Minibinder mutations against a Fusarium integral membrane protein

The starting design was a 76-residue minibinder, modelled with its second and third helices lying against an integral membrane protein from Fusarium. All structures and changes in binding described here came from calculation, not experiment.

Target sequence (possibly one domain of the protein): MSFIYVNRAAHVASLLPALFGINLLTRPEATLESFQYTVPKDPEARSLVSGLARIYGSRNVVISFLLFNISLSGNRKLMSYGFLGAIGMALTDGFVAKAVIGDGQWQHWGFVPIVVGLLIGINYTS

Starting binder: SLAEEVKRVLRSAKDLSPNQRQFEAFLERAVDYIFEDDEDPDPEDARFVVPLVAGLHPPFLPGQPSTAREILRLVQ

The two are predicted to dock like this:
Amino acid sequence: MSFIYVNRAAHVASLLPALFGINLLTRPEATLESFQYTVPKDPEARSLVSGLARIYGSRNVVISFLLFNISLSGNRKLMSYGFLGAIGMALTDGFVAKAVIGDGQWQHWGFVPIVVGLLIGINYTS
Amino acid sequence: SLAEEVKRVLRSAKDLSPNQRQFEAFLERAVDYIFEDDEDPDPEDARFVVPLVAGLHPPFLPGQPSTAREILRLVQ
């Protein structure tokens, strides 16, 4: 089984946080609502929530940039640590969604099995 | 080609929000990138990688579980 397809899949997966991040930066309220969060109607609270969503989005872009560069190196050990970090992010986001909304955790946790499959491919392909 | 078949299934998804359409377009580009040099990749490679691509379609595409299922059928 060929590492090249797994490595390219890793490049693609590493860019996915940037797509969410760009959506949070450009459409913060709509993106939060797509995650099932309720944006407050109070203008001061709404401004704060929108600002925090943009900051959250910028971190997604930064993490994606770092993961993408790690994946381009082809260094399997670094790639594995990077994607374990991505699993930690997905788990955290799901727990936060469940704690705050009582729902929506699977929008985040659904990625965990896929990244686990990617980790298996990174470590067991030639 | 397998890549064109996967993209055809992705394009069949209906009633996508703007964010969902963006992610669908991203996955189409991803499929081209992953298989760009291989019209017919080895079945073992396809059976491992295609499920990862199917799983990368966003979970917030509710009502599109048939899309992932149909993609998986391409490598069975």

Binder helix 2 ran along the target's first helix, from Arg8 to Phe20, making mostly nonpolar contacts and a few hydrogen bonds. The following binder loop met target Tyr5 and Arg8. Binder helix 3 touched the target's N-terminus, Phe20 and the stretch from Gln107 to Gly121. Each mutant was compared with the parent sequence, meaning the best design up to that point. Mutated residues always belong to the binder.

1. Asn19 to Gln with Phe26 to Arg, both in helix 2, greatly reduced predicted binding. Asn19 had hydrogen-bonded to target Arg27, and Phe26 had rested on target Val12, Leu15, Leu16 and Leu19. The mutant could not be placed reliably. A charge on that greasy patch was a plausible cause, though neither mutation was tested alone.

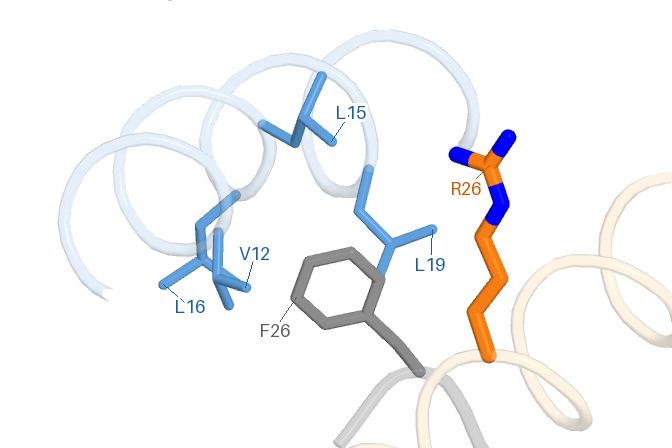
Phe26 to Arg, overlaid on the parent pose, with the old side chain in gray, the new one in orange and target Val12, Leu15, Leu16 and Leu19 in blue. Throughout, dashed lines are the polar contacts of just the one model drawn; a bond that most other predictions lack is treated as absent in the text.

2. Phe26 to Ala with Phe60 to Gln was strongly disfavored by the calculation, and the binding mode became uncertain. Alanine could cover little of the patch under Phe26, while glutamine replaced the helix 3 ring that had met target Phe20. Either loss of nonpolar surface could have been responsible.

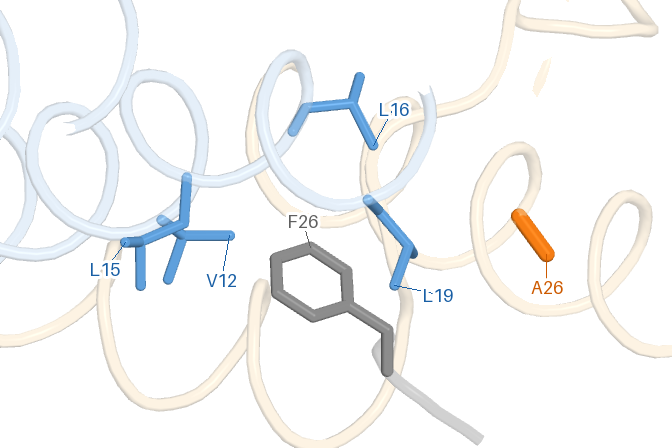
Phe26 to Ala, overlaid on the parent pose beside target Val12, Leu15, Leu16 and Leu19.

3. Leu56 to Val with Pro59 to Leu, both in helix 3, greatly improved predicted binding. Val56 kept the contact with target Ile114 and added Leu16. Leu59 lay against target Gly110 and Phe111, where proline had touched Gln107 and Phe111. Binder Phe60 also gained target Leu16 and Phe111, although binder Gln22 and Phe23 lost contacts. The pair probably seated helix 3 more snugly between the target helices, and this mutant became the parent sequence.

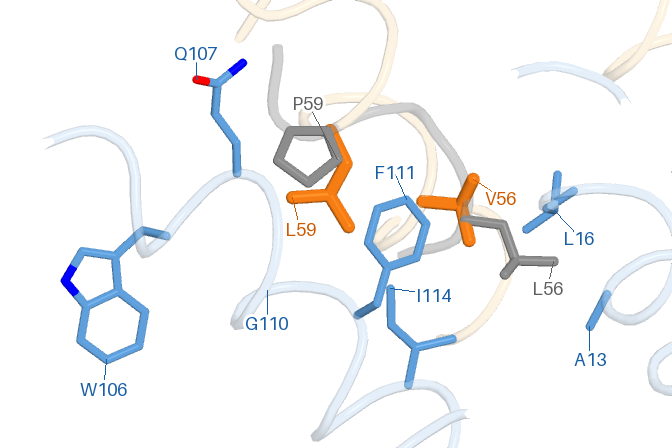
Leu56 to Val and Pro59 to Leu, near target Leu16, Gln107, Gly110, Phe111 and Ile114.

4. Gly55 to Val with Leu59 to Phe was predicted to be very harmful. In helix 3, Gly55 had only grazed target Ile114, and valine found no lasting partner. Phe59 met target Gln107 instead of Gly110 and Phe111, and binder Val56 lost target Leu16. The added bulk may have unseated this end of the helix.

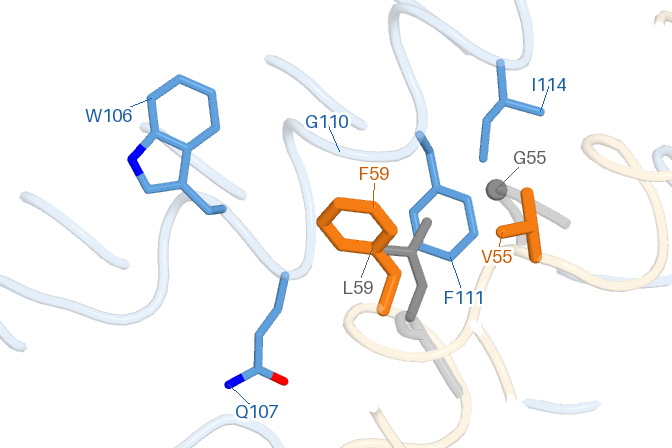
Gly55 to Val and Leu59 to Phe, near target Gln107, Gly110, Phe111 and Ile114.

5. Phe35 to Leu, at the end of helix 2, reduced predicted binding. The phenyl ring had leaned on target Tyr5, which leucine hardly reached, and binder Leu52 lost target Gly117 and Leu118. An aromatic ring seemed to suit this spot better than a smaller aliphatic group.

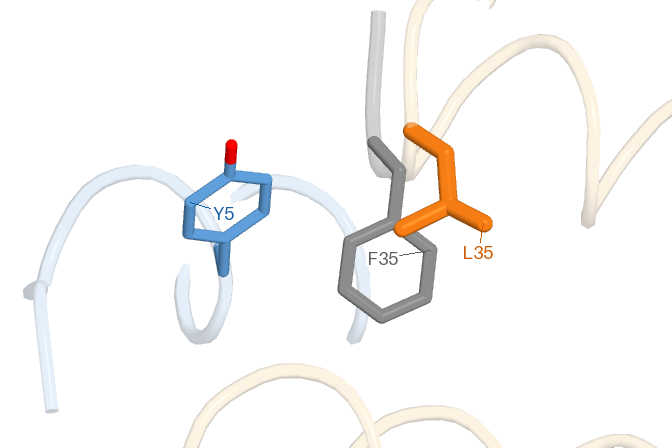
Phe35 to Leu beside target Tyr5.

6. Phe35 to Val with Gly55 to Phe lowered predicted binding sharply. Val35 merely brushed target Tyr5 and Arg8. Phe55 did reach target Ile114, but binder Phe48 lost target Ile120 and Gly121, and binder Leu52 lost target Gly117. The new contact apparently failed to offset those lost elsewhere.

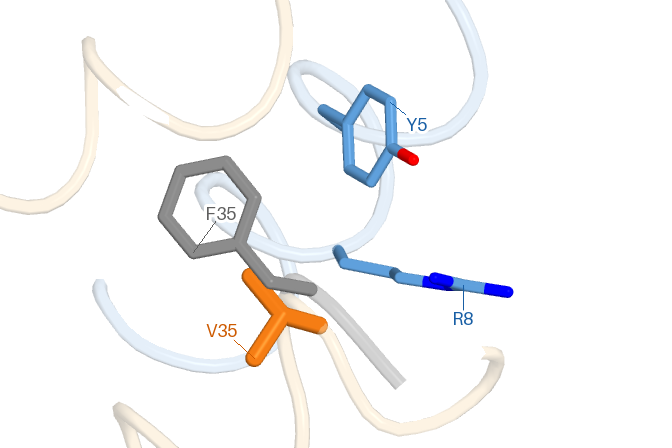
Phe35 to Val beside target Tyr5 and Arg8.

7. Val49 to Ile with Leu52 to Phe, both in helix 3, was heavily disfavored by the calculation. Val49 had touched target Tyr5, and Leu52 had fitted against target Ile114, Gly117 and Leu118. No dependable complex emerged. Both replacements were larger, so crowding was possible, but their effects could not be separated.

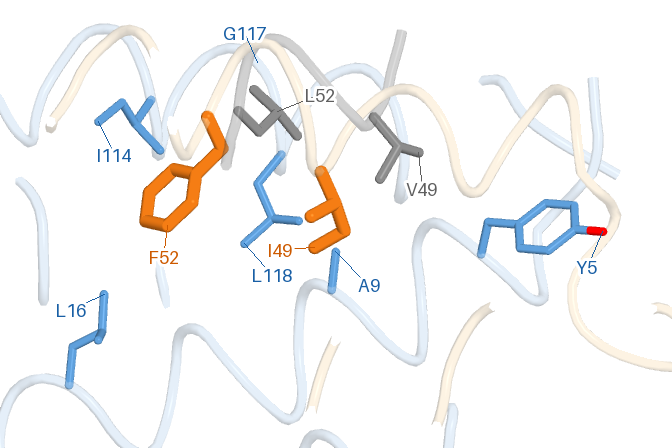
Val49 to Ile and Leu52 to Phe, overlaid on the parent pose near target Tyr5, Ile114, Gly117 and Leu118.

8. Ile34 to Leu with Phe35 to Tyr caused a large drop in predicted binding. Ile34, in helix 2, had nestled among target Tyr5, Arg8, Ala9 and Val12, with a backbone hydrogen bond to Arg8, and Phe35 had adjoined target Tyr5. Conservative as both mutations were, the mutant's position was uncertain, suggesting that this corner was sensitive to side-chain shape.

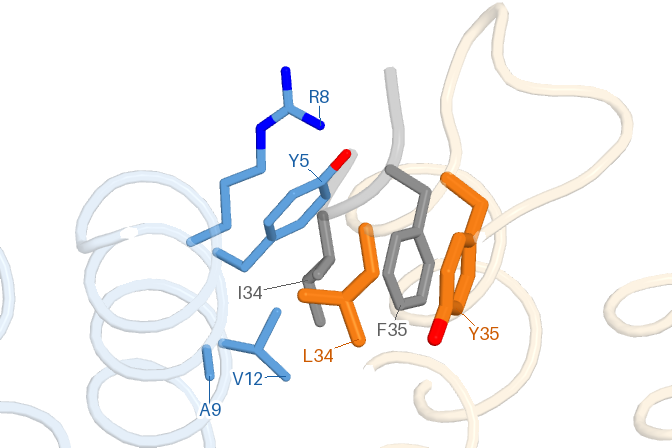
Ile34 to Leu and Phe35 to Tyr, near target Tyr5, Arg8, Ala9 and Val12.

9. Val56 to Thr was predicted to be highly harmful, leaving no trustworthy binding mode. Valine had bridged target Leu16 and Ile114. Threonine has nearly the same shape but swaps a methyl for a hydroxyl, so the likely cost was a polar group in a nonpolar site.

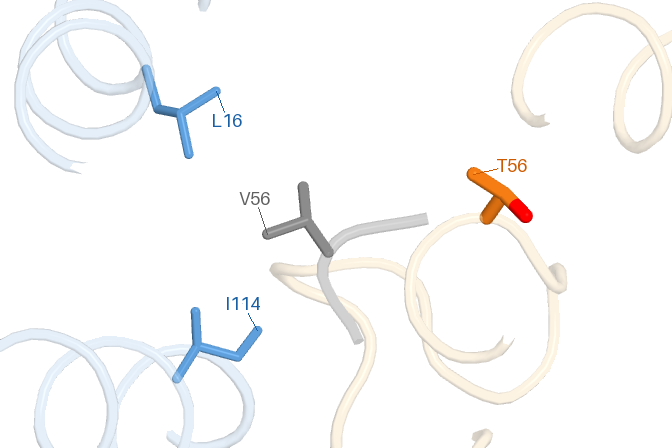
Val56 to Thr, overlaid on the parent pose beside target Leu16 and Ile114.

10. With Tyr33 to Gln, in helix 2, predicted binding was greatly reduced. Tyrosine had lain against target Arg8 and His11 and hydrogen-bonded to the histidine. The mutant could not be docked with confidence. Glutamine can also form hydrogen bonds, but presumably lacked the ring's reach and flat surface.

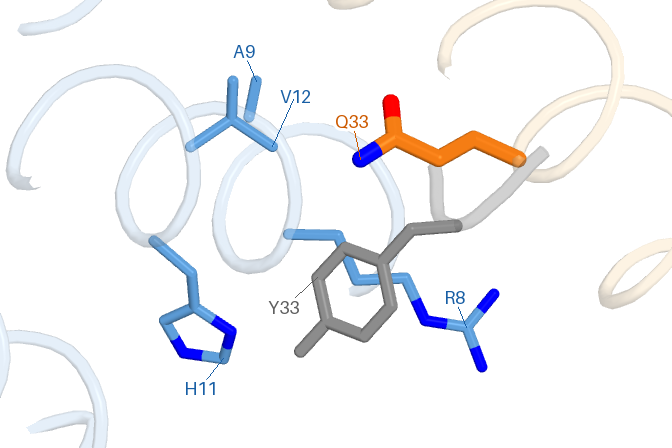
Tyr33 to Gln, overlaid on the parent pose near target Arg8, Ala9, His11 and Val12.

11. Asp45 to Ile with Phe60 to Met, at opposite ends of helix 3, was strongly disfavored by the calculation. Asp45 had contacted target Met1, Ser2 and Tyr5, with hydrogen bonds to Ser2, whereas isoleucine kept only Tyr5. Met60 retained target Phe20 and Phe111 but lost Leu16. With contacts thinned at both ends, neither mutation could be singled out.

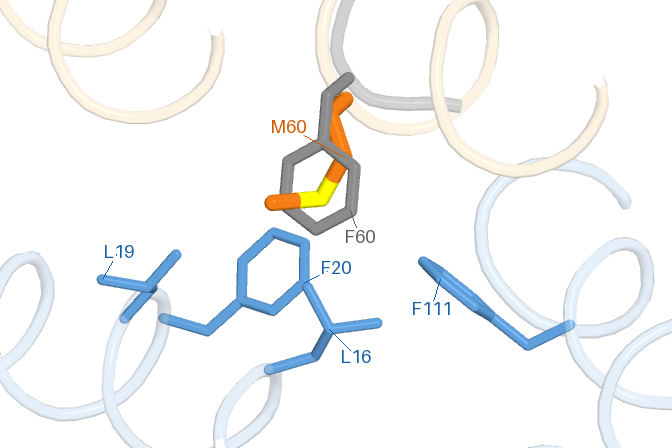
Phe60 to Met, near target Leu16, Leu19, Phe20 and Phe111.

12. Phe23 to Asn, in helix 2, was predicted to be harmful. The ring had covered target Leu19, and the small polar replacement made no persistent contact. Binder Phe60 picked up target Leu19, but binder Leu52 lost target Gly117 and Leu118. This edge of the interface appeared to prefer a hydrophobic side chain.

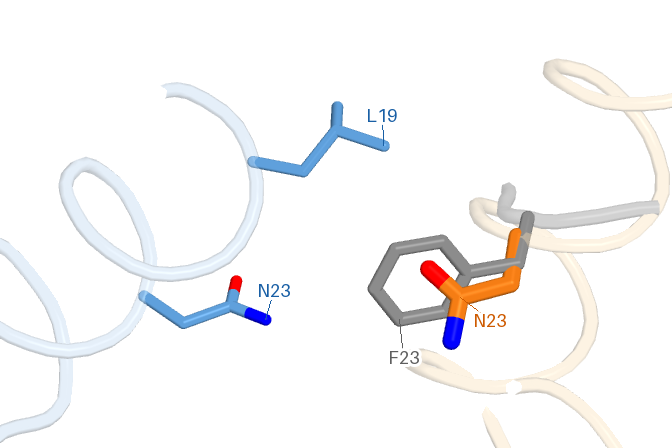
Binder Phe23 to Asn beside target Leu19 and Asn23.

13. Ile34 to Glu reduced predicted binding by a large margin, and no reliable placement was found. Although target Arg8 offered a possible salt bridge, isoleucine had also sat against target Tyr5, Ala9 and Val12. Burying a carboxylate among them probably cost more than a charge pair could repay.

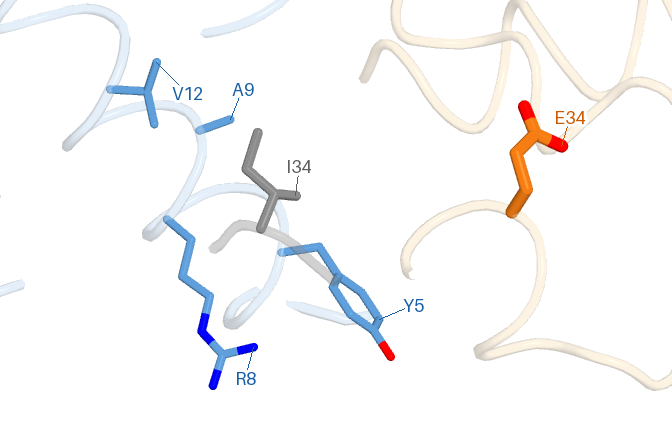
Ile34 to Glu, overlaid on the parent pose near target Tyr5, Arg8, Ala9 and Val12.

14. Ile34 to Trp with Phe48 to Met was predicted to be very harmful. Trp34 kept the backbone hydrogen bond to target Arg8, but of isoleucine's nonpolar partners only Ala9 remained. In helix 3, Phe48 had spanned target Met1, Val6, Ile120 and Gly121, while methionine held only Met1. Binder Asn19 and Gln22 gained contacts at the far end, perhaps because the binder tilted.

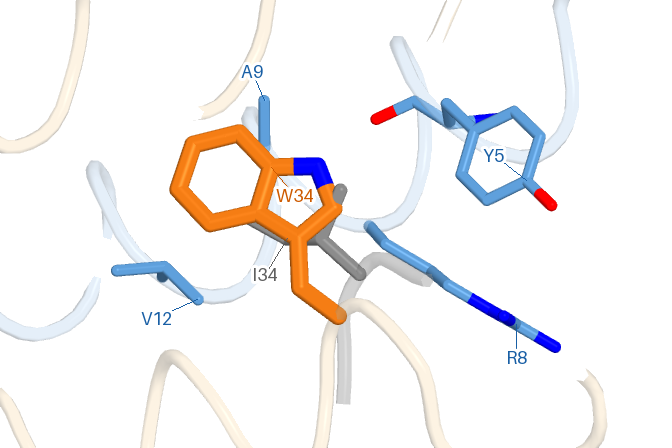
Ile34 to Trp, near target Tyr5, Arg8, Ala9 and Val12.

15. Asp45 to Thr improved predicted binding. Threonine gave up the hydrogen bonds to target Ser2 but stayed against Met1 and Tyr5, and neighbouring binder Glu44 gained a hydrogen bond to the Met1 backbone. Binder Phe48 traded target Ile120 for Leu118, while binder Phe35 and Val49 lost target Tyr5. A small uncharged residue may have suited these surroundings better, though the mixed contact changes did not settle the reason. This mutant became the parent sequence.

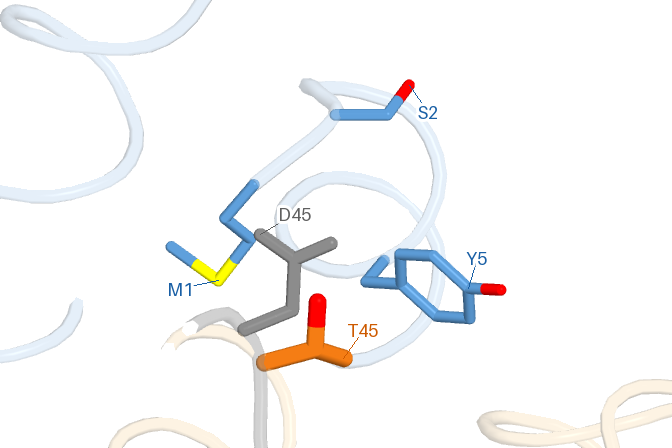
Asp45 to Thr, near target Met1, Ser2 and Tyr5.

16. Thr45 to Asp with Leu52 to Phe was disfavored by the calculation. Aspartate restored the hydrogen bonds to target Ser2. Where Leu52 had touched only target Ile114, phenylalanine also reached Ala9, Val12, Ala13 and Leu118, but binder Tyr33 lost target Val12 and binder Phe48 lost target Gly121. The reversal at position 45 could by itself have explained the decline.

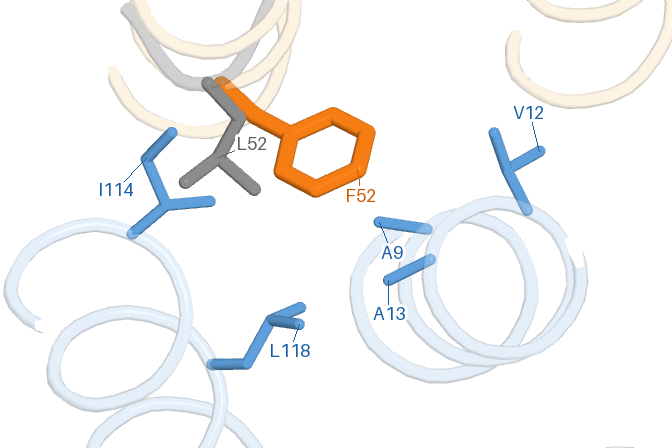
Leu52 to Phe, near target Ala9, Val12, Ala13, Ile114 and Leu118.

17. Leu52 to Phe alone, with Thr45 retained, greatly reduced predicted binding. Leucine had rested on target Ile114, and the mutant had no well-defined position. The ring may have been awkward to accommodate, consistent with mutants 7 and 16, but the contacts did not explain why mutant 16 had tolerated it better.

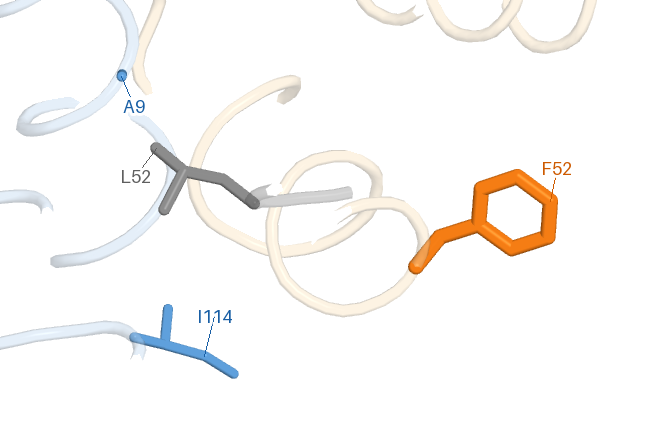
Leu52 to Phe, overlaid on the parent pose beside target Ala9 and Ile114.

18. Ala30 to Ile, in helix 2, was predicted to be severely harmful. Alanine's methyl had sat directly against target Val12, and the mutant gave no convincing complex. A bulky branched side chain probably had no room where the helices came so close.

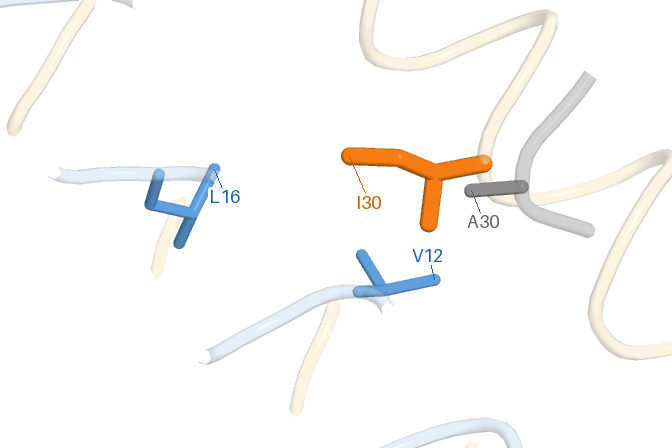
Ala30 to Ile, overlaid on the parent pose beside target Val12 and Leu16.

19. Glu24 to Ala with Thr45 to Asp produced a large reduction in predicted binding. Position 24, in helix 2, had no regular target partner before or after. The binder shifted, Asp45 held neither of threonine's contacts with target Met1 and Tyr5, and binder Glu36 lost its salt bridge to target Arg8. The direction agreed with mutant 15, but the contacts did not explain what Ala24 contributed.

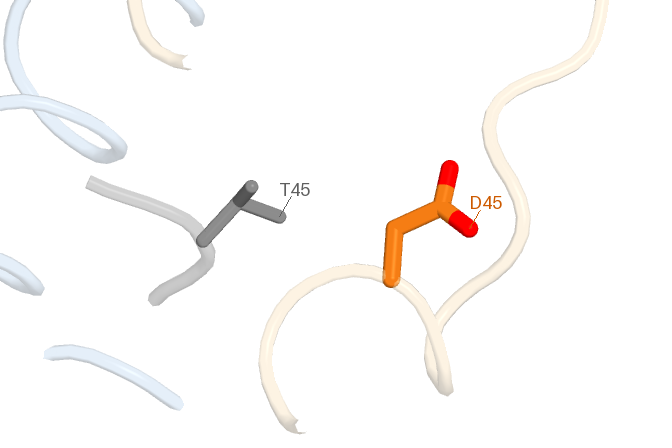
Thr45 to Asp, with the old binder overlaid on the new pose and no target residue near enough to draw.

The best design was mutant 15, carrying Asp45 to Thr, Leu56 to Val and Pro59 to Leu. Its predicted binding was much better than that of the starting design, and its interface was modelled with confidence.

Final binder: SLAEEVKRVLRSAKDLSPNQRQFEAFLERAVDYIFEDDEDPDPETARFVVPLVAGVHPLFLPGQPSTAREILRLVQ

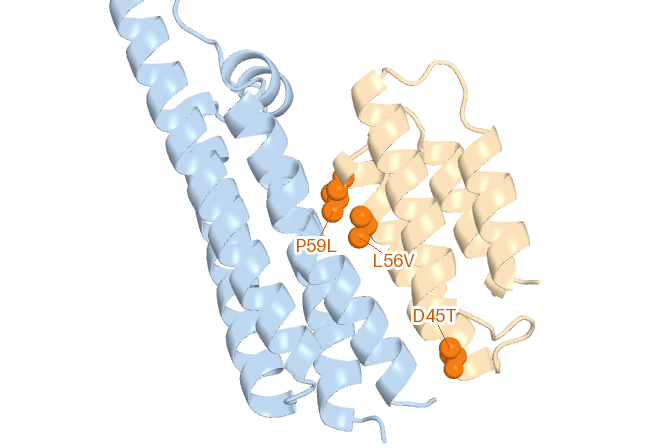
The final complex, with the target in pale blue, the binder in pale orange and the side chains that differ from the start as orange spheres.

Overall, the predictions favored a closely fitted, mainly nonpolar face against this target. On binder helix 2, that meant phenylalanines at 23 and 26 over the target's leucine-rich patch, a small Ala30 against target Val12, Tyr33 at target His11, Ile34 beside target Arg8 and Ala9, and Phe35. On binder helix 3, they favored threonine over aspartate at 45, leucine over phenylalanine at 52, and Val56 together with Leu59 across target Leu16, Gly110, Phe111 and Ile114. Phe48 and Phe60 made broad contacts, though neither was mutated alone. Polar links lay toward the rim, from binder Glu36, Asp38 and Glu44 to target Arg8, Tyr5 and Met1, respectively. The calculations argued against polar or charged side chains at binder positions 23, 34 and 56, loss of the rings at 33 and 35, and extra bulk at 30 and 52. Both pairs that enlarged Gly55 were also disfavored.